A tryptophan on one of its strands is the landmark of this site on an SCP2 domain-containing protein from Planctomycetota. Beside its broad ring runs a loop rich in charged residues. An antibody Fv aimed at this surface was changed step by step, with each new variant built on the current lead and compared with it. All structures and binding effects here were predicted, not measured, and they may be mistaken.

Target sequence: MDVRFANPDQVSLLSHIFASILRRGLADAGVARKVAGLGRIGVEMAGMSITADFGDSSVTLSPGRESCRAWVGGGMADLLEVCLRGAVVRPWLEGRVAWGGNPFALLKLLAVLAAARK

Starting Fv: VH: EVQLQQSGAELVRPGALVKLSCKASGFTLTGKNLHWVKQRPEQGLEWIGRIAVRTGSTIYDPKFQGKASITADTSSNTAYLQLSSLTSEDTAVYYCARADPLLFFDGADYWGQGTSVTVSS VL: DIQMTQSPASLSVSVGETVTITCRASENVYENLAWYQQKQGKSPQLLVYAASNLADGVPSRFSGSGSGTQYSLKINSLQSEDFGNYYCQHQYTFYPVTFGGGTKLEIK

Predicted structure:
Amino acid sequence: MDVRFANPDQVSLLSHIFASILRRGLADAGVARKVAGLGRIGVEMAGMSITADFGDSSVTLSPGRESCRAWVGGGMADLLEVCLRGAVVRPWLEGRVAWGGNPFALLKLLAVLAAARK
Amino acid sequence: EVQLQQSGAELVRPGALVKLSCKASGFTLTGKNLHWVKQRPEQGLEWIGRIAVRTGSTIYDPKFQGKASITADTSSNTAYLQLSSLTSEDTAVYYCARADPLLFFDGADYWGQGTSVTVSS
Amino acid sequence: DIQMTQSPASLSVSVGETVTITCRASENVYENLAWYQQKQGKSPQLLVYAASNLADGVPSRFSGSGSGTQYSLKINSLQSEDFGNYYCQHQYTFYPVTFGGGTKLEIK
């Protein structure tokens, strides 16, 4: 699954980091099939917002907030700790991660993040 | 008993500032999203904004940017709405409402009793 | 901004009748849509969440449906306590949300 930027001329560092994580996770074909056609997922990180639009064969990252199926947010350190170490329980229990919308959509996103860890 | 207790009615002058409170009892605000809603006399509901209490993150309707400020104090289990530069258009009842992302998919399942704000010319 | 167009604005009906209130979103809201009832002098009360799920304690004569941009609230066999105002709302906390304009349900 290809990871693209809606505005390739103005991509934040955070968007590049998230794209790199997604590319690693979506290299797993089984995980890529699970998120194909998932639609828009919102991510709020370090006070910035991005929207990931999961299509059939690509995911497009856009800056800002759009209408989404689900969203997740938190500080960059907390979200990176989830992505890099799989430490989901402690940040969630300590109230540093927030979310909303369809929880099953977020479980699919977690599968991509888990595959990115290998 | 789950309750949202809002502060009492306010009578204020144009140009003033007010801070409304919404105290939760029977549950902890942490982990909830808390919304503020305006209702002018004989009018519909108008969403002001919300705070994700867990992270402190806020979102506002563009009409309330610069007018409203939403905060929460987890130690007192209380959320606040501050309204600045008041005009007669701000005369309304203001509601706080709880939304639980785990339950009801962020539907606002508990509402406070409302706080009447009257801005006299 | 997502705009919520609710119809009808008012409706005069008798006890025992069945009514349908509609809500149109200006873009896909992914079933993140709620319905509220507000009786005169009272705070709003959640009826339906996620387009089609009844909130706790809501009578089964209420039902919600829809997807994409088109949503409905149906009230079967109206009771006297069902008169009041009804609002739809896009309940997405990542994106600014709006209420529909409301539907006043009056006894005929």

Binder residues carry H: or L: for the heavy or light chain, numbered sequentially along each, while target residues have no prefix. At the start, the light chain covered that tryptophan, Trp71, and the loop from Arg65 to Arg69, while CDR-H3 reached Trp99, Asn102 and Pro103.

## Step 1: H:Arg54Gly and L:Tyr95Gln

The opening step paired H:Arg54Gly in CDR-H2 with L:Tyr95Gln in CDR-L3. The arginine had rested on Gly95, and the tyrosine against Arg65 and Glu66.

Predicted binding improved, and this became the current lead. The glycine only grazed Gly95, while the glutamine lay along Glu66 and Ser67, hydrogen bonding to the latter's backbone. Elsewhere, hydrogen bonds formed between the H:Gly31 backbone and Trp92 and between H:Asn33 and the Trp99 backbone, and H:Arg50 met Trp71. The heavy chain may have settled more snugly, but neither swap could be credited alone.

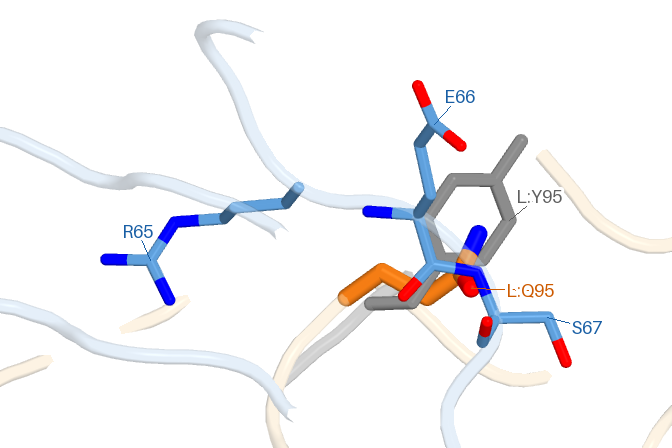
L:Tyr95Gln beside Arg65, Glu66 and Ser67, with the old side chain gray, the new one orange and target residues blue. Only one of the repeated predictions is pictured each time, with dashes for its possible hydrogen bonds; the discussion ignores those that don't recur across predictions.

## Step 2: H:Asp100Glu

H:Asp100Glu lengthened an acidic CDR-H3 side chain that just brushed Trp92.

The swap was predicted to be neutral and was not kept. Glutamate made the same glancing contact, and H:Thr55 lost touch with Ala98. With the charge preserved, an extra methylene apparently mattered little.

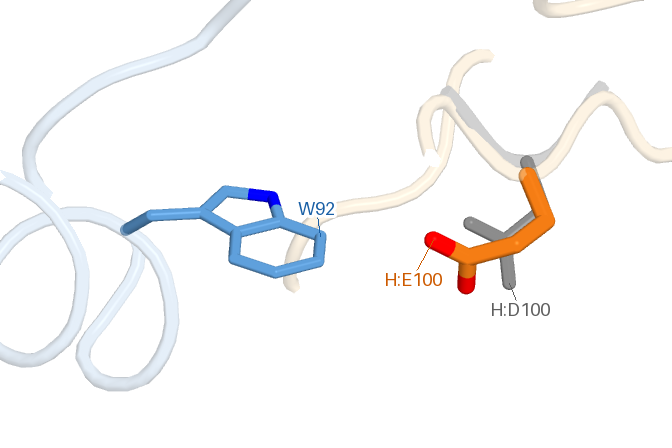
H:Asp100Glu next to the target's Trp92.

## Step 3: L:Gln95Asn

L:Gln95Asn shortened the amide that lay against Glu66 and Ser67 and bonded to the Ser67 backbone.

Predicted binding was essentially unchanged, so glutamine stayed. Asparagine leaned on Arg65 and Glu66 without the hydrogen bond, and the contact between H:Thr55 and Ala98 dropped out. The bond to Ser67 was probably dispensable.

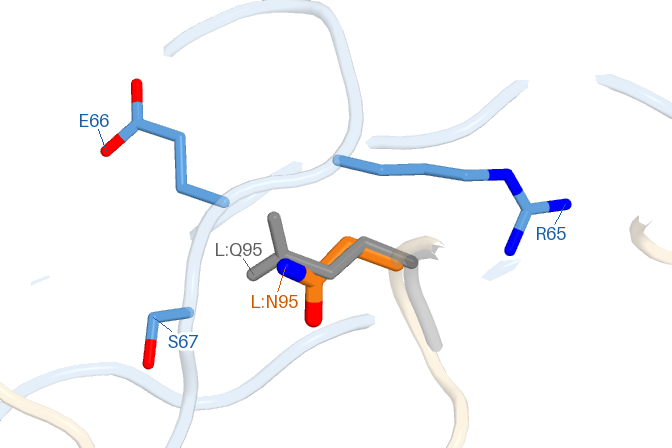
L:Gln95Asn with Arg65, Glu66 and Ser67 of the target.

## Step 4: H:Arg50Lys and H:Gly54Leu

Two CDR-H2 swaps came together, H:Arg50Lys and H:Gly54Leu. The arginine had lain against Trp71, near the like charge of Arg65, and the glycine had scarcely reached Gly95.

The pair scored far below the current lead and was discarded. No reliable binding arrangement emerged, so there were no new contacts to inspect. Lysine lacks the flat guanidinium group that suits a tryptophan ring, and leucine needs more room than glycine. Either could have been responsible.

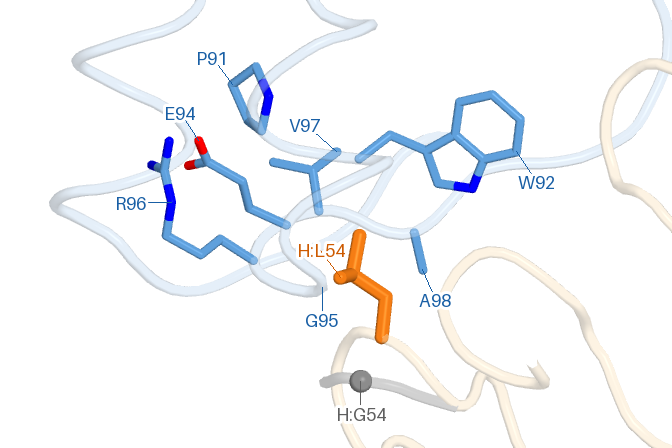
H:Gly54Leu, with the variant laid onto the earlier design's pose, near Trp92, Gly95, Arg96 and Val97.

## Step 5: H:Ile59Val and L:Phe94Gln

H:Ile59Val trimmed a side chain resting on Arg65, while L:Phe94Gln replaced a ring nestled among Gly42, Val43, Ser49, Arg65, Cys68 and Trp71. The phenylalanine's backbone also hydrogen bonded to Arg65.

Together they reduced predicted binding, and neither was kept. Valine hardly reached Arg65, and glutamine contacted only Glu44 and Trp71. H:Asp106 left Gly100, L:Tyr92 lost its bond to the Cys68 backbone, and H:Arg50 no longer sat near Arg65. Losing the ring's broad nonpolar contact seemed the likelier cost, though the swaps were not separated.

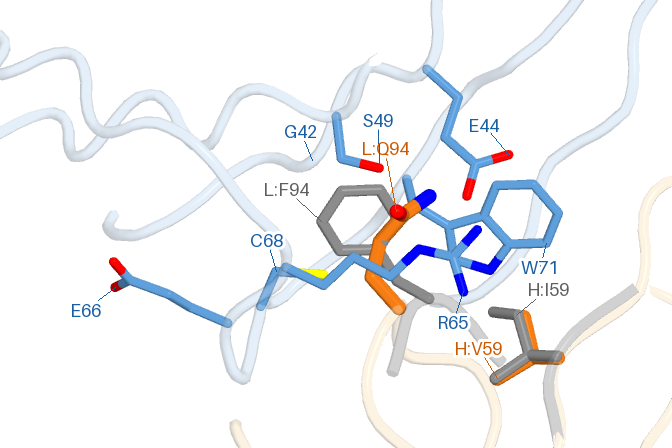
L:Phe94Gln and H:Ile59Val among Gly42, Glu44, Ser49, Arg65, Cys68 and Trp71.

## Step 6: H:Pro101Val and H:Leu102Lys

H:Pro101Val and H:Leu102Lys altered neighbors in CDR-H3, both of which pressed against Trp92 and Trp99.

This combination was predicted to be strongly deleterious and was dropped. Valine merely skimmed Trp71, and lysine Trp99. The hydrogen bonds from H:Gly31 and H:Asn33 vanished, although H:Phe104 gained Pro103 and L:Phe94 gained Glu44. A rigid proline and a greasy leucine plausibly fitted the tryptophans better than a more flexible, charged pair.

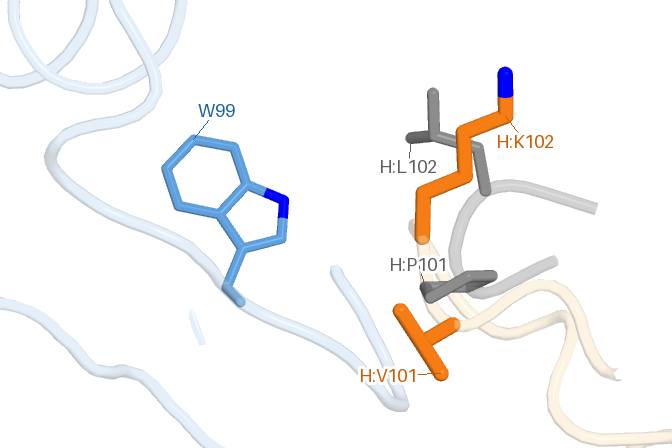
H:Pro101Val and H:Leu102Lys near Trp99, with the old binder laid onto the new pose.

## Step 7: H:Asp100Leu and L:Asn28Ser

H:Asp100Leu removed the acid at the edge of Trp92, and L:Asn28Ser shrank a CDR-L1 residue whose backbone bonded to Ser67.

Predicted binding was sharply reduced, leaving the current lead in place. Serine preserved the backbone bond, but leucine found no lasting contact. H:Asn33 lost its bond to Trp99, and H:Thr55 came away from Val97 and Ala98. These heavy-chain losses suggested that the acid helped hold the loops in shape, although the leucine was never tested alone.

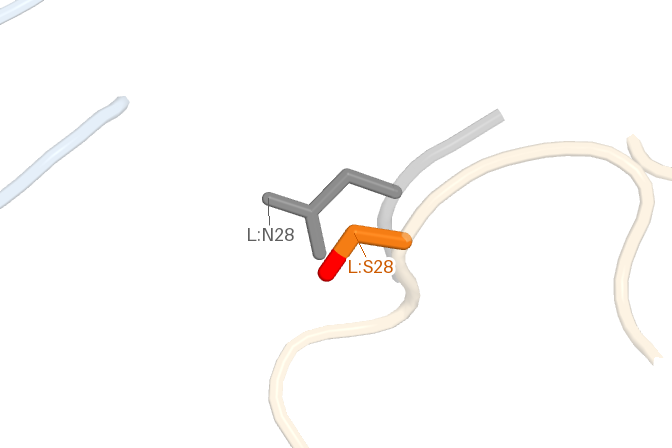
L:Asn28Ser, with no target residue close enough to be drawn.

## Step 8: H:Ser57Lys

H:Ser57Lys put a long, positive side chain in place of a CDR-H2 serine that hydrogen bonded to Glu44.

The variant scored below the current lead and was set aside. Lysine formed no stable contact, even with the acidic Glu44. H:Thr55 also lost Ala98, and L:Tyr92 its bond to Cys68. The lysine may have been too long, or repelled by nearby Arg65.

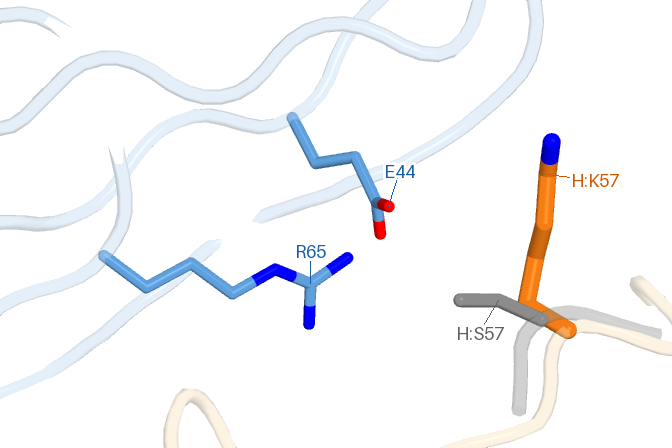
H:Ser57Lys alongside the target's Glu44 and Arg65.

## Step 9: L:Phe94Lys

L:Phe94Lys, made alone, exchanged the ring that sat among Gly42, Val43, Ser49, Arg65, Cys68 and Trp71 for a flexible, charged chain.

A large reduction in predicted binding ruled it out. The Fv could not be placed on the target with any certainty, so contacts offered no explanation. As with glutamine earlier, a polar side chain was probably a poor substitute for the ring, and a positive charge beside Arg65 may have added to the cost.

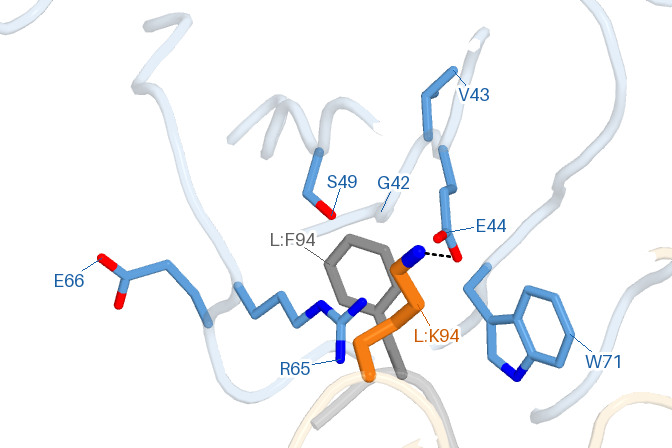
L:Phe94Lys with Gly42, Val43, Glu44, Ser49, Arg65 and Trp71 around it.

## Step 10: H:Pro101Lys

H:Pro101Lys replaced the proline lying against Trp92 and Trp99, this time leaving H:Leu102 intact.

It scored far below the current lead and was rejected, with no trustworthy pose to examine. Both variants lacking this proline had now fared badly, suggesting that its compact ring fitted the tryptophans, braced CDR-H3, or both.

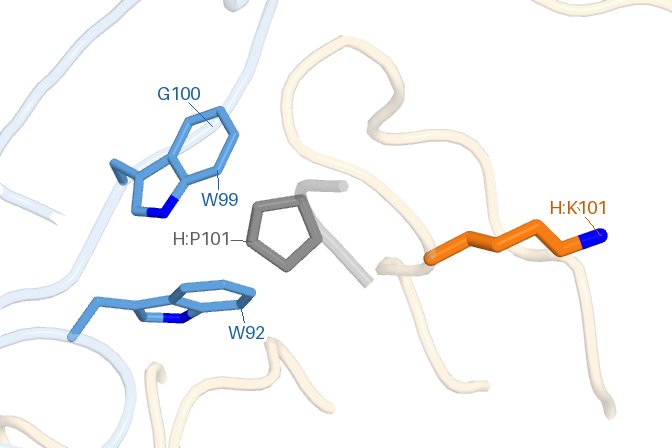
H:Pro101Lys, with the variant laid onto the earlier design's pose, beside Trp92, Trp99 and Gly100.

## Step 11: L:Gln95Val

L:Gln95Val put a small, branched hydrocarbon where glutamine touched Glu66 and Ser67 and bonded to the Ser67 backbone.

The swap was predicted to be beneficial, and the variant became the current lead. Valine lay against Arg65, Glu66 and Ser67 together, without the hydrogen bond. Even charged residues offer nonpolar surface along their carbon stems, and valine may have fitted that surface better than either amide.

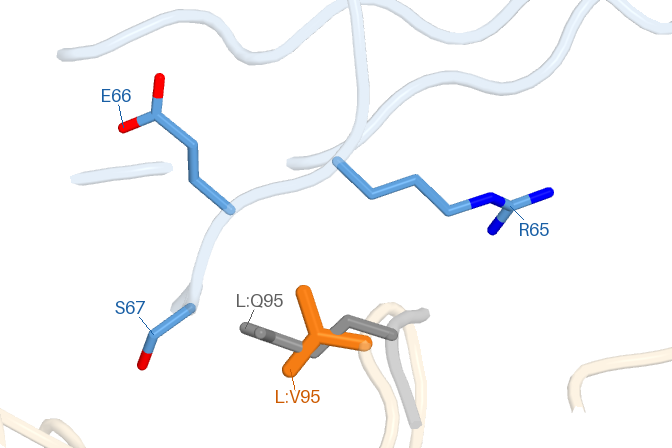
L:Gln95Val against the loop residues Arg65, Glu66 and Ser67.

## Step 12: L:Asn28His

L:Asn28His introduced a ring at a position that held Ser67 through its backbone.

Predicted binding stayed about the same, and asparagine was retained. Histidine made the same bond, as serine had in step 7. Because the main chain supplied this contact, the side chain likely had little influence.

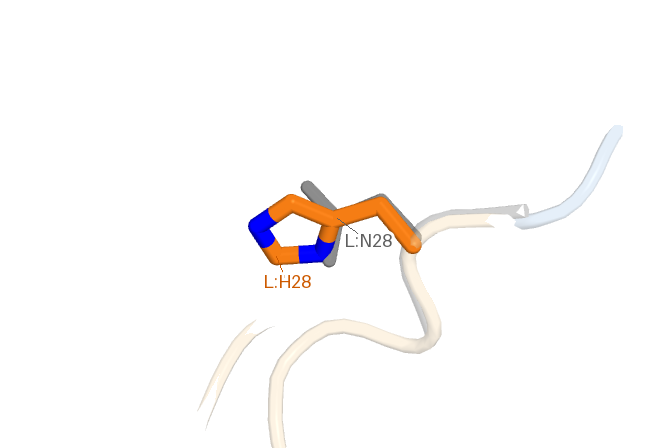
L:Asn28His, shown without target residues because none lay near enough to draw.

## Step 13: L:Tyr92Thr

L:Tyr92Thr cut down a large CDR-L3 aromatic that touched Cys68, Arg69 and Gly101 and hydrogen bonded to the Cys68 backbone.

This variant scored above the current lead and took its place. Yet threonine made only faint contact with Ser67 and Cys68, so the contacts did not explain the gain. One possibility was that the bulky tyrosine had been slightly crowded.

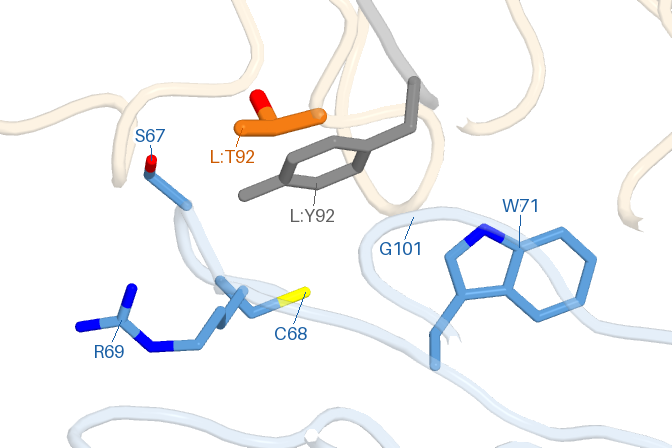
L:Tyr92Thr near Ser67, Cys68, Arg69, Trp71 and Gly101.

## Step 14: H:Ser57Asp

H:Ser57Asp placed a negative charge where serine hydrogen bonded to Glu44.

The predicted effect was neutral, and serine remained. Aspartate sat against the like-charged Glu44 but formed a salt bridge with Arg65. Attraction and repulsion may have roughly canceled, whereas lysine had found nothing to replace the lost bond.

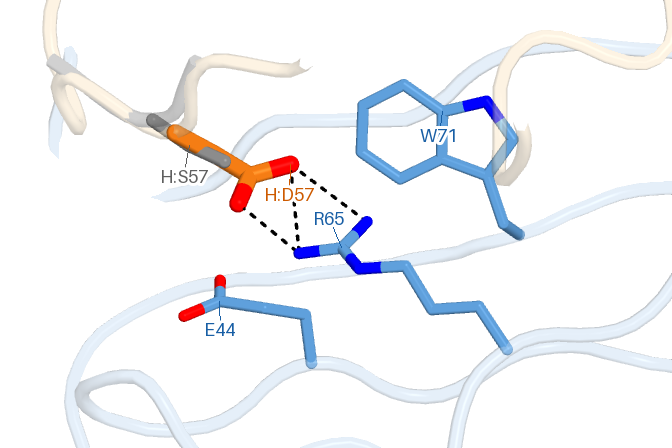
H:Ser57Asp with Glu44, Arg65 and Trp71 of the target.

## Step 15: L:Tyr30His

L:Tyr30His substituted a smaller ring for the CDR-L1 tyrosine spread across Arg40, Ser67, Cys68 and Arg69.

It scored about level with the current lead and was not adopted. Histidine still covered Ser67 through Arg69 and hydrogen bonded to the side chain and backbone of Ser67. Meanwhile, L:Glu27 traded its salt bridge with Arg40 for a hydrogen bond to Ser67. Gains at Ser67 seemingly offset losses at Arg40.

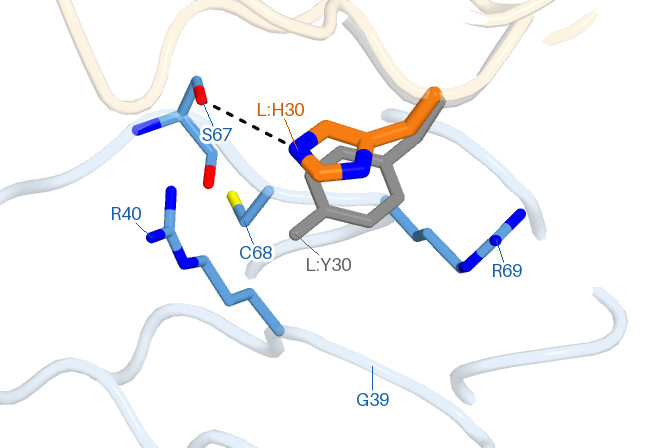
L:Tyr30His beside Gly39, Arg40, Ser67, Cys68 and Arg69.

## Step 16: L:Thr92Pro

L:Thr92Pro brought a rigid ring to the position where threonine lightly touched Ser67 and Cys68.

With predicted binding effectively unchanged, threonine stayed. Proline tucked against Cys68, Arg69, Trp71 and Gly101, but the wider contact brought no advantage. Compactness, which both residues had and tyrosine lacked, may have been what counted.

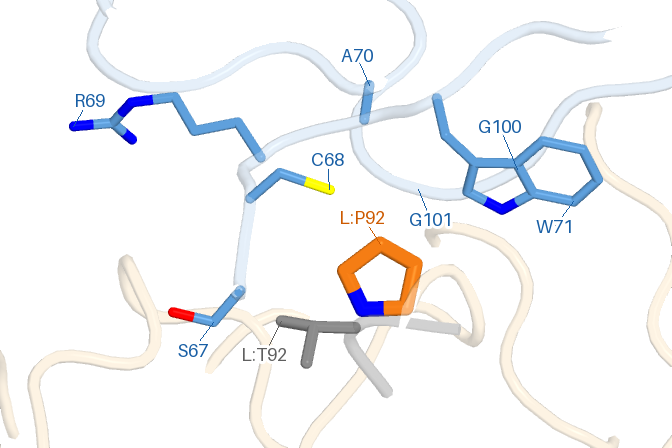
L:Thr92Pro among Ser67, Cys68, Arg69, Trp71 and Gly101.

## Step 17: L:Thr93Ala

L:Thr93Ala removed the hydroxyl from a CDR-L3 residue that hydrogen bonded to Trp71.

This swap was predicted to be neutral and was not carried forward. Alanine only grazed Trp71, while L:Glu27 picked up contact with Ser67. The hydrogen bond may have been worth little, as often happens when water can satisfy the same groups.

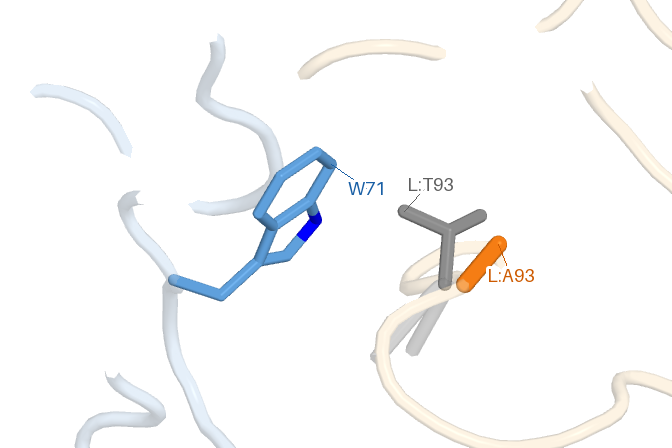
L:Thr93Ala next to the target's Trp71.

## The resulting design

The best design was the one from step 13, carrying H:Arg54Gly, L:Tyr92Thr and L:Tyr95Val relative to the start. It scored far above the starting Fv, and its interface was predicted with confidence.

Final Fv: VH: EVQLQQSGAELVRPGALVKLSCKASGFTLTGKNLHWVKQRPEQGLEWIGRIAVGTGSTIYDPKFQGKASITADTSSNTAYLQLSSLTSEDTAVYYCARADPLLFFDGADYWGQGTSVTVSS VL: DIQMTQSPASLSVSVGETVTITCRASENVYENLAWYQQKQGKSPQLLVYAASNLADGVPSRFSGSGSGTQYSLKINSLQSEDFGNYYCQHQTTFVPVTFGGGTKLEIK

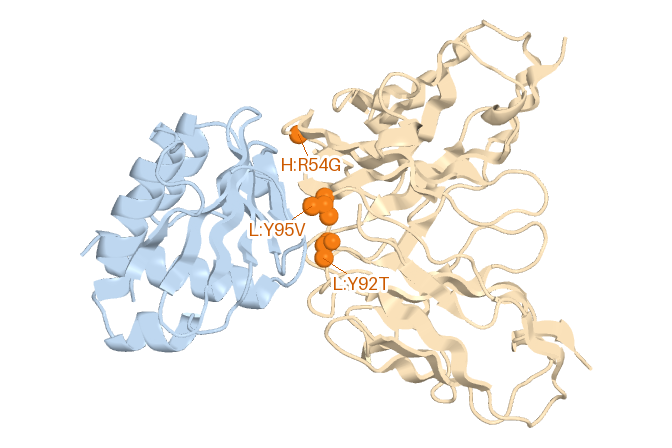
The whole final complex, with the target pale blue, the binder pale orange and side chains that differ from the start as orange spheres.

## What the target wants

The predictions favored two nonpolar anchors. One was the aromatic L:Phe94, seated between Trp71, Arg65 and the neighboring strands. The other was the rigid H:Pro101 against Trp92 and Trp99, joined by H:Leu102, whose own contribution was never isolated. Lysine at either L:94 or H:101 was strongly disfavored.

Around the anchors, the predictions preferred compact side chains: valine at L:95, threonine or proline at L:92, and serine or aspartate, rather than lysine, at H:57. Paired swaps pointed less firmly to keeping arginine at H:50 against Trp71, glycine at H:54 and an acid at H:100. L:28, L:30 and L:93 each tolerated the single swap tried there.

Overall, the computed results favored covering the tryptophans with well-fitting side chains and keeping the CDR-L3 residues around the phenylalanine small. They argued against charging either anchor or chasing contacts for their own sake, since predicted binding improved at both L:92 and L:95 when a hydrogen bond was given up.